# A minibinder against a Planctomycetales response regulator

An arginine stands out from a helix of the target, a response regulator from a Planctomycetales bacterium, offering both a positive charge and a long hydrocarbon stem. Around it lie further charged residues and a loop bearing a proline and a tyrosine.

Target sequence: MANSKRILLVEDDHDVAQGTSMRLRRAGYHVIHAADGEQGVSEALKHGPDAILLDVRMPRMNGLDVLEELRKSHETMKIPVVMLSASLLDQQAALEAGARYFLKKPYDRDTLLAAVECATKNPNLHLNRGCHEKHLNR

Starting 65-residue binder: PPPLSDEALAQIAVDIEEALDELPGAQDPVEIQRAIFEVLREYGISHPEAYYPEVLRAYEERRRR

Folding the sequences together gives this model.
Amino acid sequence: MANSKRILLVEDDHDVAQGTSMRLRRAGYHVIHAADGEQGVSEALKHGPDAILLDVRMPRMNGLDVLEELRKSHETMKIPVVMLSASLLDQQAALEAGARYFLKKPYDRDTLLAAVECATKNPNLHLNRGCHEKHLNR
Amino acid sequence: PPPLSDEALAQIAVDIEEALDELPGAQDPVEIQRAIFEVLREYGISHPEAYYPEVLRAYEERRRR
Repeated sequence: MANSKRILLVEDDHDVAQGTSMRLRRAGYHVIHAADGEQGVSEALKHGPDAILLDVRMPRMNGLDVLEELRKSHETMKIPVVMLSASLLDQQAALEAGARYFLKKPYDRDTLLAAVECATKNPNLHLNRGCHEKHLNR
Repeated sequence: PPPLSDEALAQIAVDIEEALDELPGAQDPVEIQRAIFEVLREYGISHPEAYYPEVLRAYEERRRR
């Protein structure tokens, strides 16, 4: 089965990345995995994914640094980004930086898939304050 | 084998809870054990039996919340 939607997952924890990738692949998405922020920027430029799932807390180049870098390049500046973090303290900064949605870890399957579906189906939608629709953050 | 991170354990516990919510009578200890091994297999964990006690504990702790 081929799904035309490509998701770049930027996640440094191998086990979390494997579980998240499997859930996305079972939903029909093509998943590209980057294990750190520098690789995340490189893979985004190379593949032009339809959406990026981006962990906030990573060593050296954290997710906010990645988002800022993605906004500098014409090829990647419009790709919708869903930020992921174990801490709600990161939510305001992520949304102010231009993330389309913010998901607190751990997240359930429906919340993950809803955020990805919304991001990939509404690529021109921008939410400066992030996802105000709380059904994605339950 | 190396331990699972707290973040991975928390996510695995959510995935187990969801797998069991899709089954009638999912409080059966046999079905809980089956779901744990199924999720660990989906995560690509080579020696799931080595992780079973910590994974079961994480799932049970989530259930109490």

All structures and binding changes here are computed from predicted interfaces, and none is measured.

That arginine is the target's Arg23. The binder's first helix runs past it and along the target loop from Lys105 to Asp108, while its second helix faces the target's Asp15, Gly19 and Arg26. Replacements always refer to the binder, and each trial is compared with the current lead, initially the starting design.

## The second helix at target Gly19

Carrying Y43M, the binder is predicted to interact far more weakly with the target than the current lead does. Binder Tyr43 lies against the target's Asp15 and Gly19, whereas the methionine version finds no reliable placement. Glycine leaves room for a flat ring, which this design may depend on.

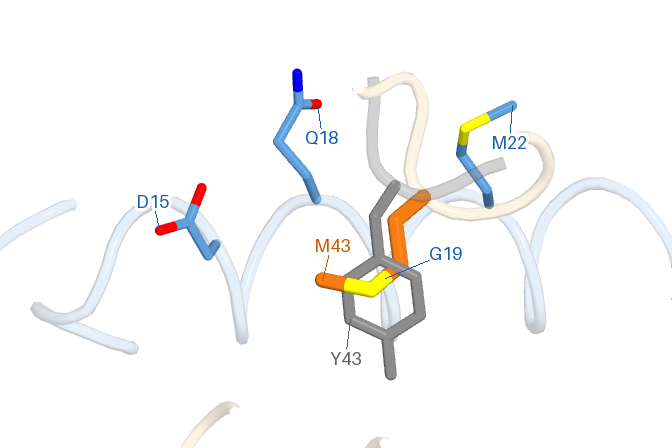
Y43M near target Asp15, Gln18, Gly19 and Met22, with the old side chain gray, the new one orange and target residues blue. Each close-up shows one of several predicted models, with close polar atoms joined by dashes; only those that persist from model to model count as bonds in the text.

Bottom line on Y43F: poorer predicted binding. The ring keeps the same target neighbors, although binder Glu18 loses its packing against target Arg109. The missing hydroxyl may matter, but the contacts do not show how.

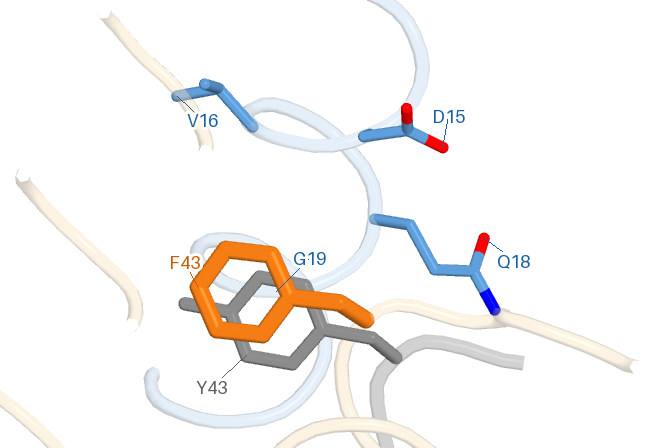
Y43F beside target Asp15, Val16, Gln18 and Gly19.

## The first helix along the target loop

Once E18Y is made, the binder is expected to grip far more loosely than the current lead. Binder Glu18 forms a salt bridge with target Arg23 and a hydrogen bond to the backbone of target Arg109. Tyrosine gives up both, and its new hydrogen bond to target Asp108 seems poor compensation.

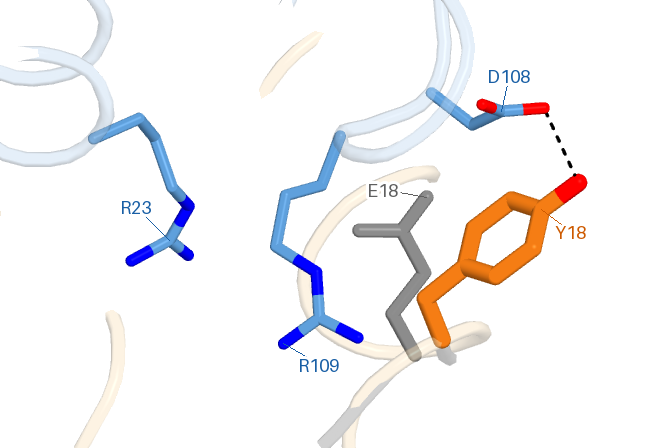
E18Y among target Arg23, Asp108 and Arg109.

When V14I is modeled, the complex is destabilized. Both side chains rest on the target's Pro106 and Asp108, so the contacts offer no explanation, though the space may be too snug for an extra carbon.

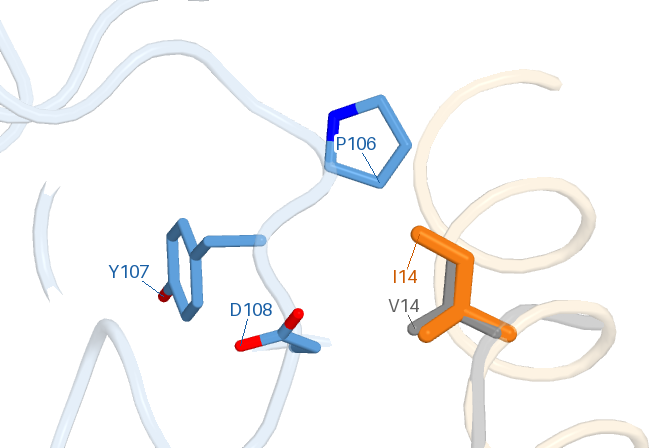
V14I beside target Pro106, Tyr107 and Asp108.

Carrying L4F, Q11L and Y43F, the binder has a far weaker predicted interaction than the current lead, with no dependable docking position. In the lead, binder Leu4 touches target Asp15, and binder Gln11 hydrogen-bonds to the backbone of target Tyr107, which a leucine side chain cannot do. Y43F is already unfavorable alone, but the blame cannot be divided.

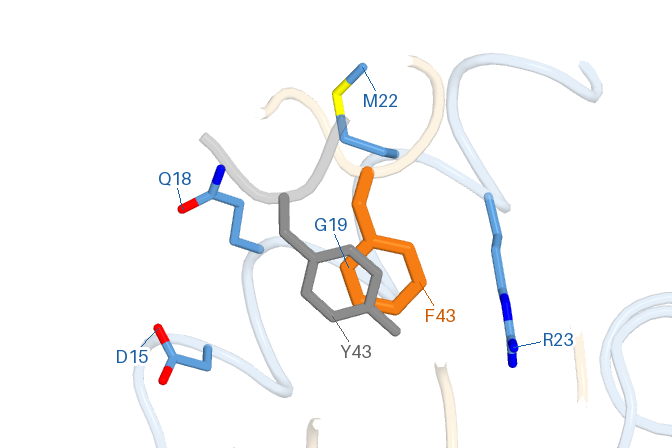
Y43F, one of this trial's replacements, near target Asp15, Gly19 and Arg23.

Bottom line on E18D: improved predicted binding, making this the current lead. Aspartate keeps the links to the target's Arg23 and Arg109 backbone, while its shorter reach draws the negative charge away from target Asp108. Reduced repulsion is a plausible reason.

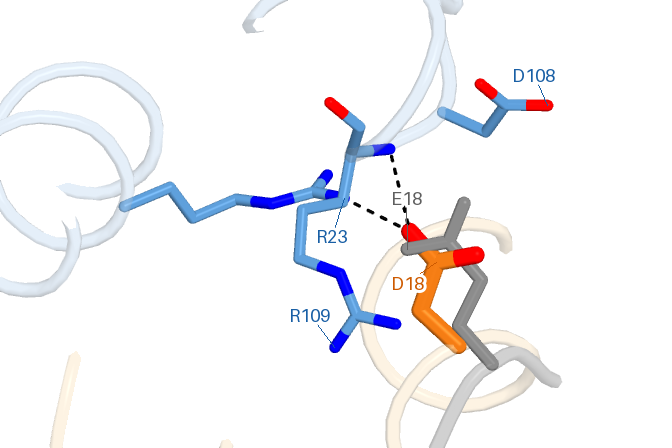
E18D among target Arg23, Asp108 and Arg109.

## Around the target's Arg23 helix

Once Y43M is made in this new lead, the binder is again expected to hold far more loosely. A credible pose is lost along with the tyrosine's contacts to target Asp15 and Gly19, so binder Asp18 does not rescue this replacement.

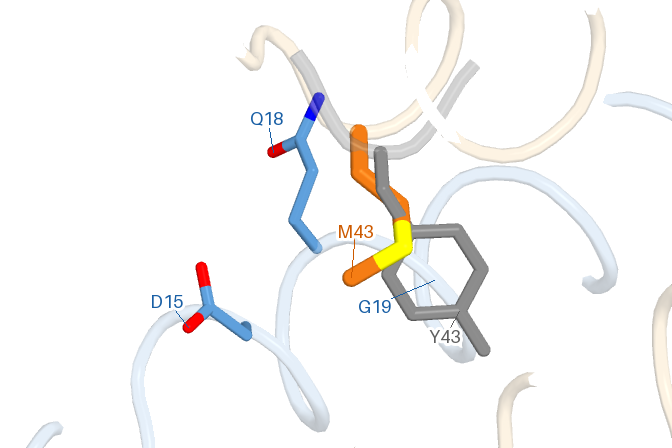
Y43M near target Asp15, Gln18 and Gly19.

When D15W is modeled, the complex is destabilized. The binder's Asp15 forms a salt bridge with target Arg23. Tryptophan instead lies against the target's Arg23, Asp108 and Arg109 and hydrogen-bonds to the Tyr107 backbone. Binder Asp18 and Glu42 also lose their bridges to target Arg23 and Arg26, respectively, which may outweigh the added packing.

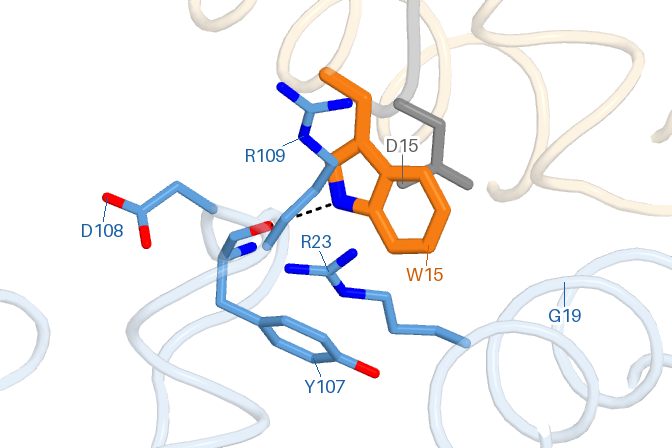
D15W among target Gly19, Arg23, Tyr107, Asp108 and Arg109.

Carrying Q11F, the binder forms a weaker predicted interaction than the current lead. The ring extends contact to the target's Val16 and Lys105 but cannot keep glutamine's hydrogen bond to the Tyr107 backbone. Binder Asp18 also parts from target Arg23. The polar links appear to be worth more than the extra surface.

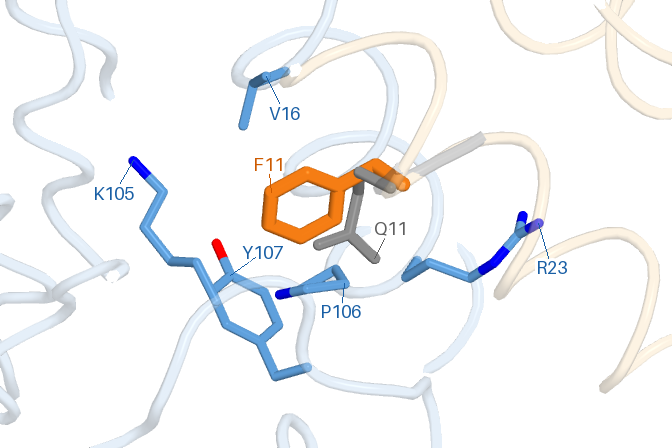
Q11F beside target Val16, Lys105, Pro106 and Tyr107.

Bottom line on D15W, E42D, Y43M and I45K together: improved predicted binding, and all four enter the current lead. Binder Trp15 now settles against the target's Val16, Gly19, Thr20 and Arg23. Binder Asp42 touches target Met22 and bridges to both Arg23 and Arg26, where glutamate reached only Arg26, while binder Asp18 releases Arg23. Binder Met43 touches target Asp15, and binder Lys45 pairs with that acid, replacing an isoleucine that had no lasting contact.

D15W and Y43M are each unfavorable alone, so context matters. Perhaps tryptophan takes over the cover of target Gly19 from tyrosine while Asp42 supplies a partner for Arg23, but this trial credits no single replacement.

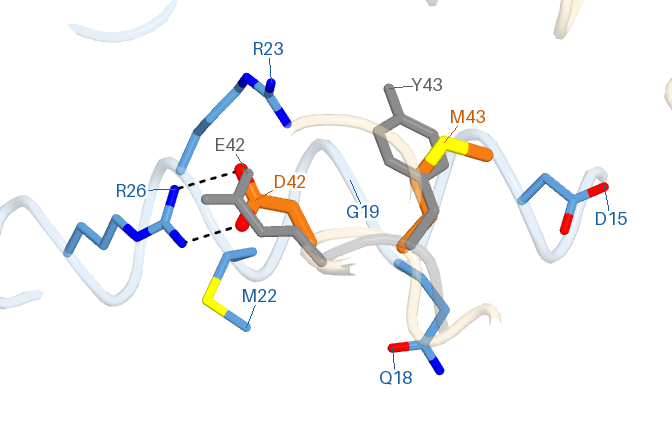
E42D and Y43M, two of this trial's replacements, near target Asp15, Met22, Arg23 and Arg26.

Once Q11L, W15N and V39E are made, the binder is expected to grip far more loosely than the current lead, and its placement becomes uncertain. Leucine removes the hydrogen bond to target Tyr107, asparagine lacks tryptophan's broad face, and glutamate puts a charge where valine only grazed target Arg23. Any of these could contribute.

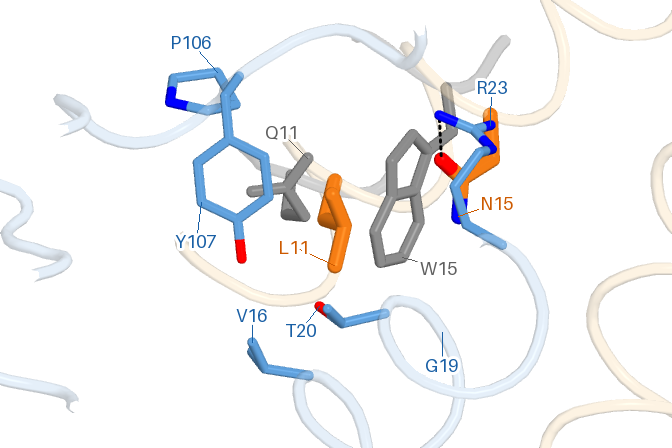
W15N and Q11L near target Val16, Gly19, Arg23, Pro106 and Tyr107.

## Behind the contact surface

When E54D is modeled, the complex is essentially unaffected, and the current lead keeps Glu54. Neither acid on the binder's third helix makes lasting contact with the target, which fits the outcome.

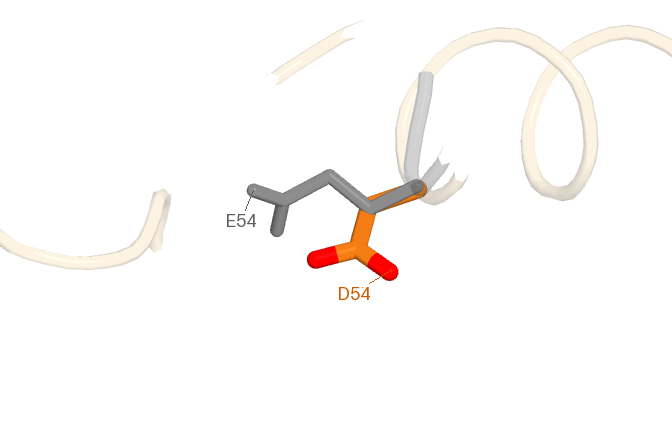
E54D, with no target residue close enough to draw.

Carrying R34D, P53A and R65Q, the binder forms a stronger predicted interaction and becomes the current lead. These positions, in the second helix, third helix and tail, have no persistent target contact before or after. Overall charge or helix stability might be involved, but the contacts do not explain the gain.

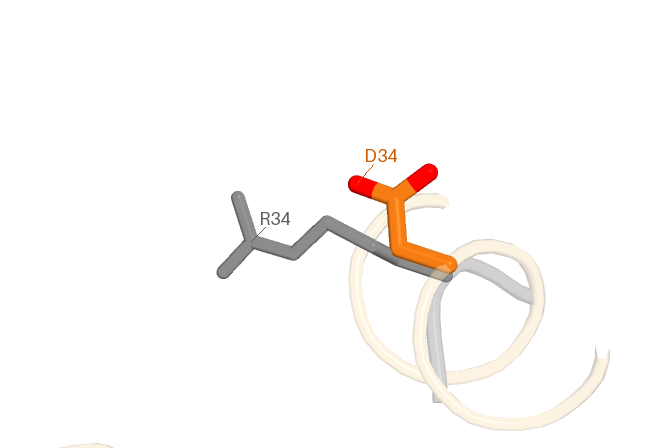
R34D, one of this trial's replacements, with no target residue close enough to draw.

Bottom line on I12A: improved predicted binding, so Ala12 joins the current lead. Neither side chain at this first-helix position steadily touches the target, yet binder Trp15 gains a hydrogen bond to the backbone of target Tyr107. Removing bulk may let the helix or the tryptophan settle differently.

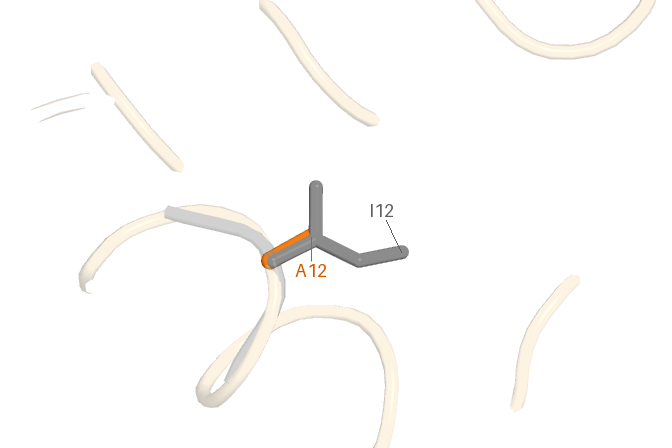
I12A, with no target residue close enough to draw.

## The groove between target helix and loop, and its rim

Once W15D is made, restoring the original residue, the binder is expected to grip far more loosely than the current lead. Binder Asp15 and Asp18 both bridge to target Arg23, while binder Asp42 loses that partner. Gone too are tryptophan's packing against the target's Gly19 and Thr20 and its hydrogen bond to Tyr107. This single replacement shows that, in these surroundings, the model strongly favors the ring over the charge.

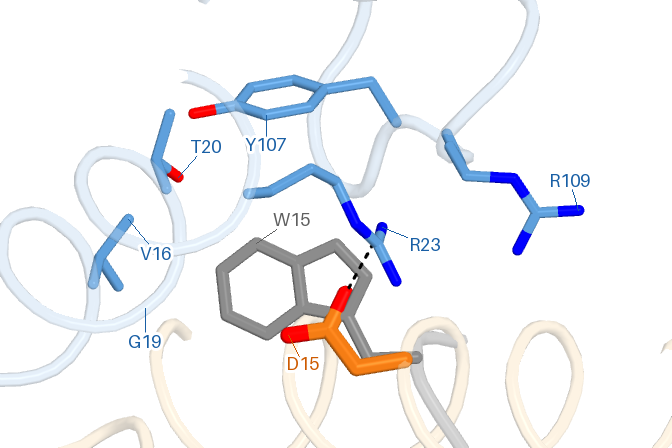
W15D among target Gly19, Thr20, Arg23 and Tyr107.

When A8S, Q11Y and D18N are modeled together, the complex is destabilized. Binder Ser8 gains a hydrogen bond to target Asp13, which alanine only brushed. Binder Asn18 keeps the bond to the target's Arg109 backbone and removes a repulsion with Asp108, a neighbor that Asp18 has by now approached. Binder Tyr11 reaches target Lys105 but loses the Tyr107 backbone bond. That loss echoes Q11F and is a suspect, although it is not isolated here.

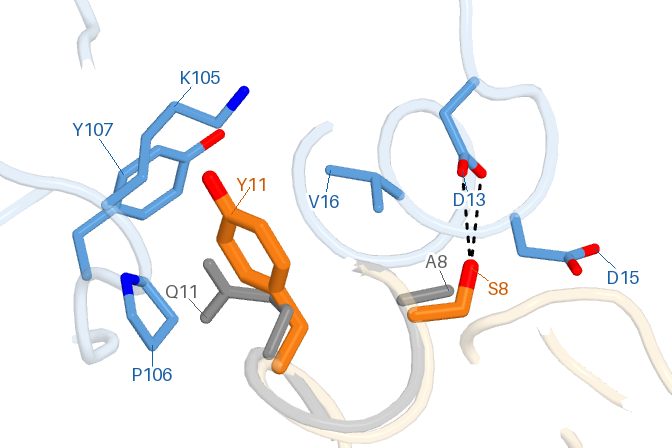
Q11Y and A8S near target Asp13, Val16, Lys105, Pro106 and Tyr107.

Carrying A19E, F37I and E38K, the binder roughly matches the current lead in predicted binding, and none of the three is kept. None of the original residues steadily touches the target, nor does the new Ile37. Binder Glu19 only skims target Arg23, and binder Lys38 brings a like charge near target Arg26. These effects may be small or may cancel.

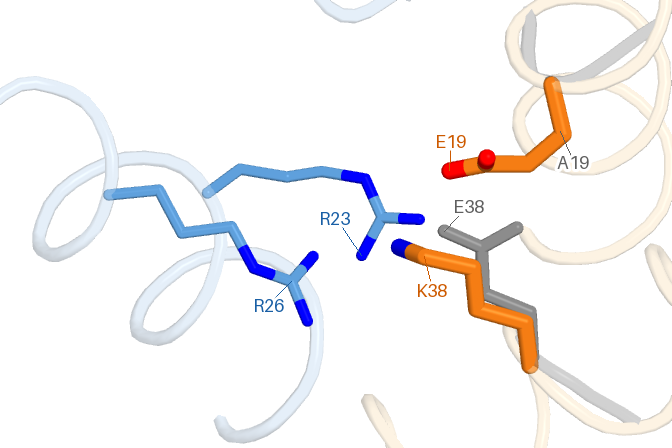
E38K and A19E near target Arg23 and Arg26.

## What this target wants

The best design overall is the lead produced by I12A, with far stronger predicted binding than the start and a confidently modeled interface. It carries I12A, D15W, E18D, R34D, E42D, Y43M, I45K, P53A and R65Q.

Final binder: PPPLSDEALAQAAVWIEDALDELPGAQDPVEIQDAIFEVLRDMGKSHPEAYYAEVLRAYEERRRQ

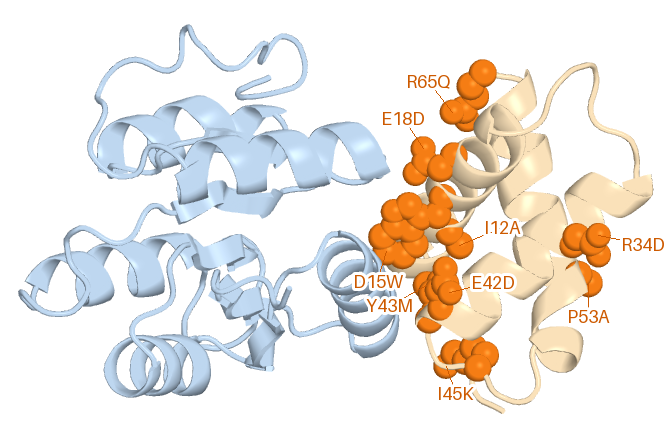
The whole final complex, with the target pale blue, the binder pale orange and side chains that differ from the start as orange spheres.

On the binder's first helix, the predictions favor Gln11 and Trp15, which combine packing with hydrogen bonds to the backbone of target Tyr107. They prefer a compact valine at 14 against target Pro106, a short acid at 18 beside the target's Arg109 backbone, and alanine at 12 away from the contact surface. Binder Glu7 and Glu22 pair with the target's Lys105 and Arg109, though neither is varied.

Along the target helix, the favored arrangement works as a set: binder Trp15 covers Gly19 and Thr20, Asp42 engages Arg23 and Arg26, and Met43 and Lys45 meet the target's Asp15.

The predictions discourage replacing binder Gln11 with leucine or an aromatic residue, enlarging Val14, and putting tyrosine at 18. They also warn against introducing Trp15 or Met43 alone, or removing Trp15 once the surrounding set is in place.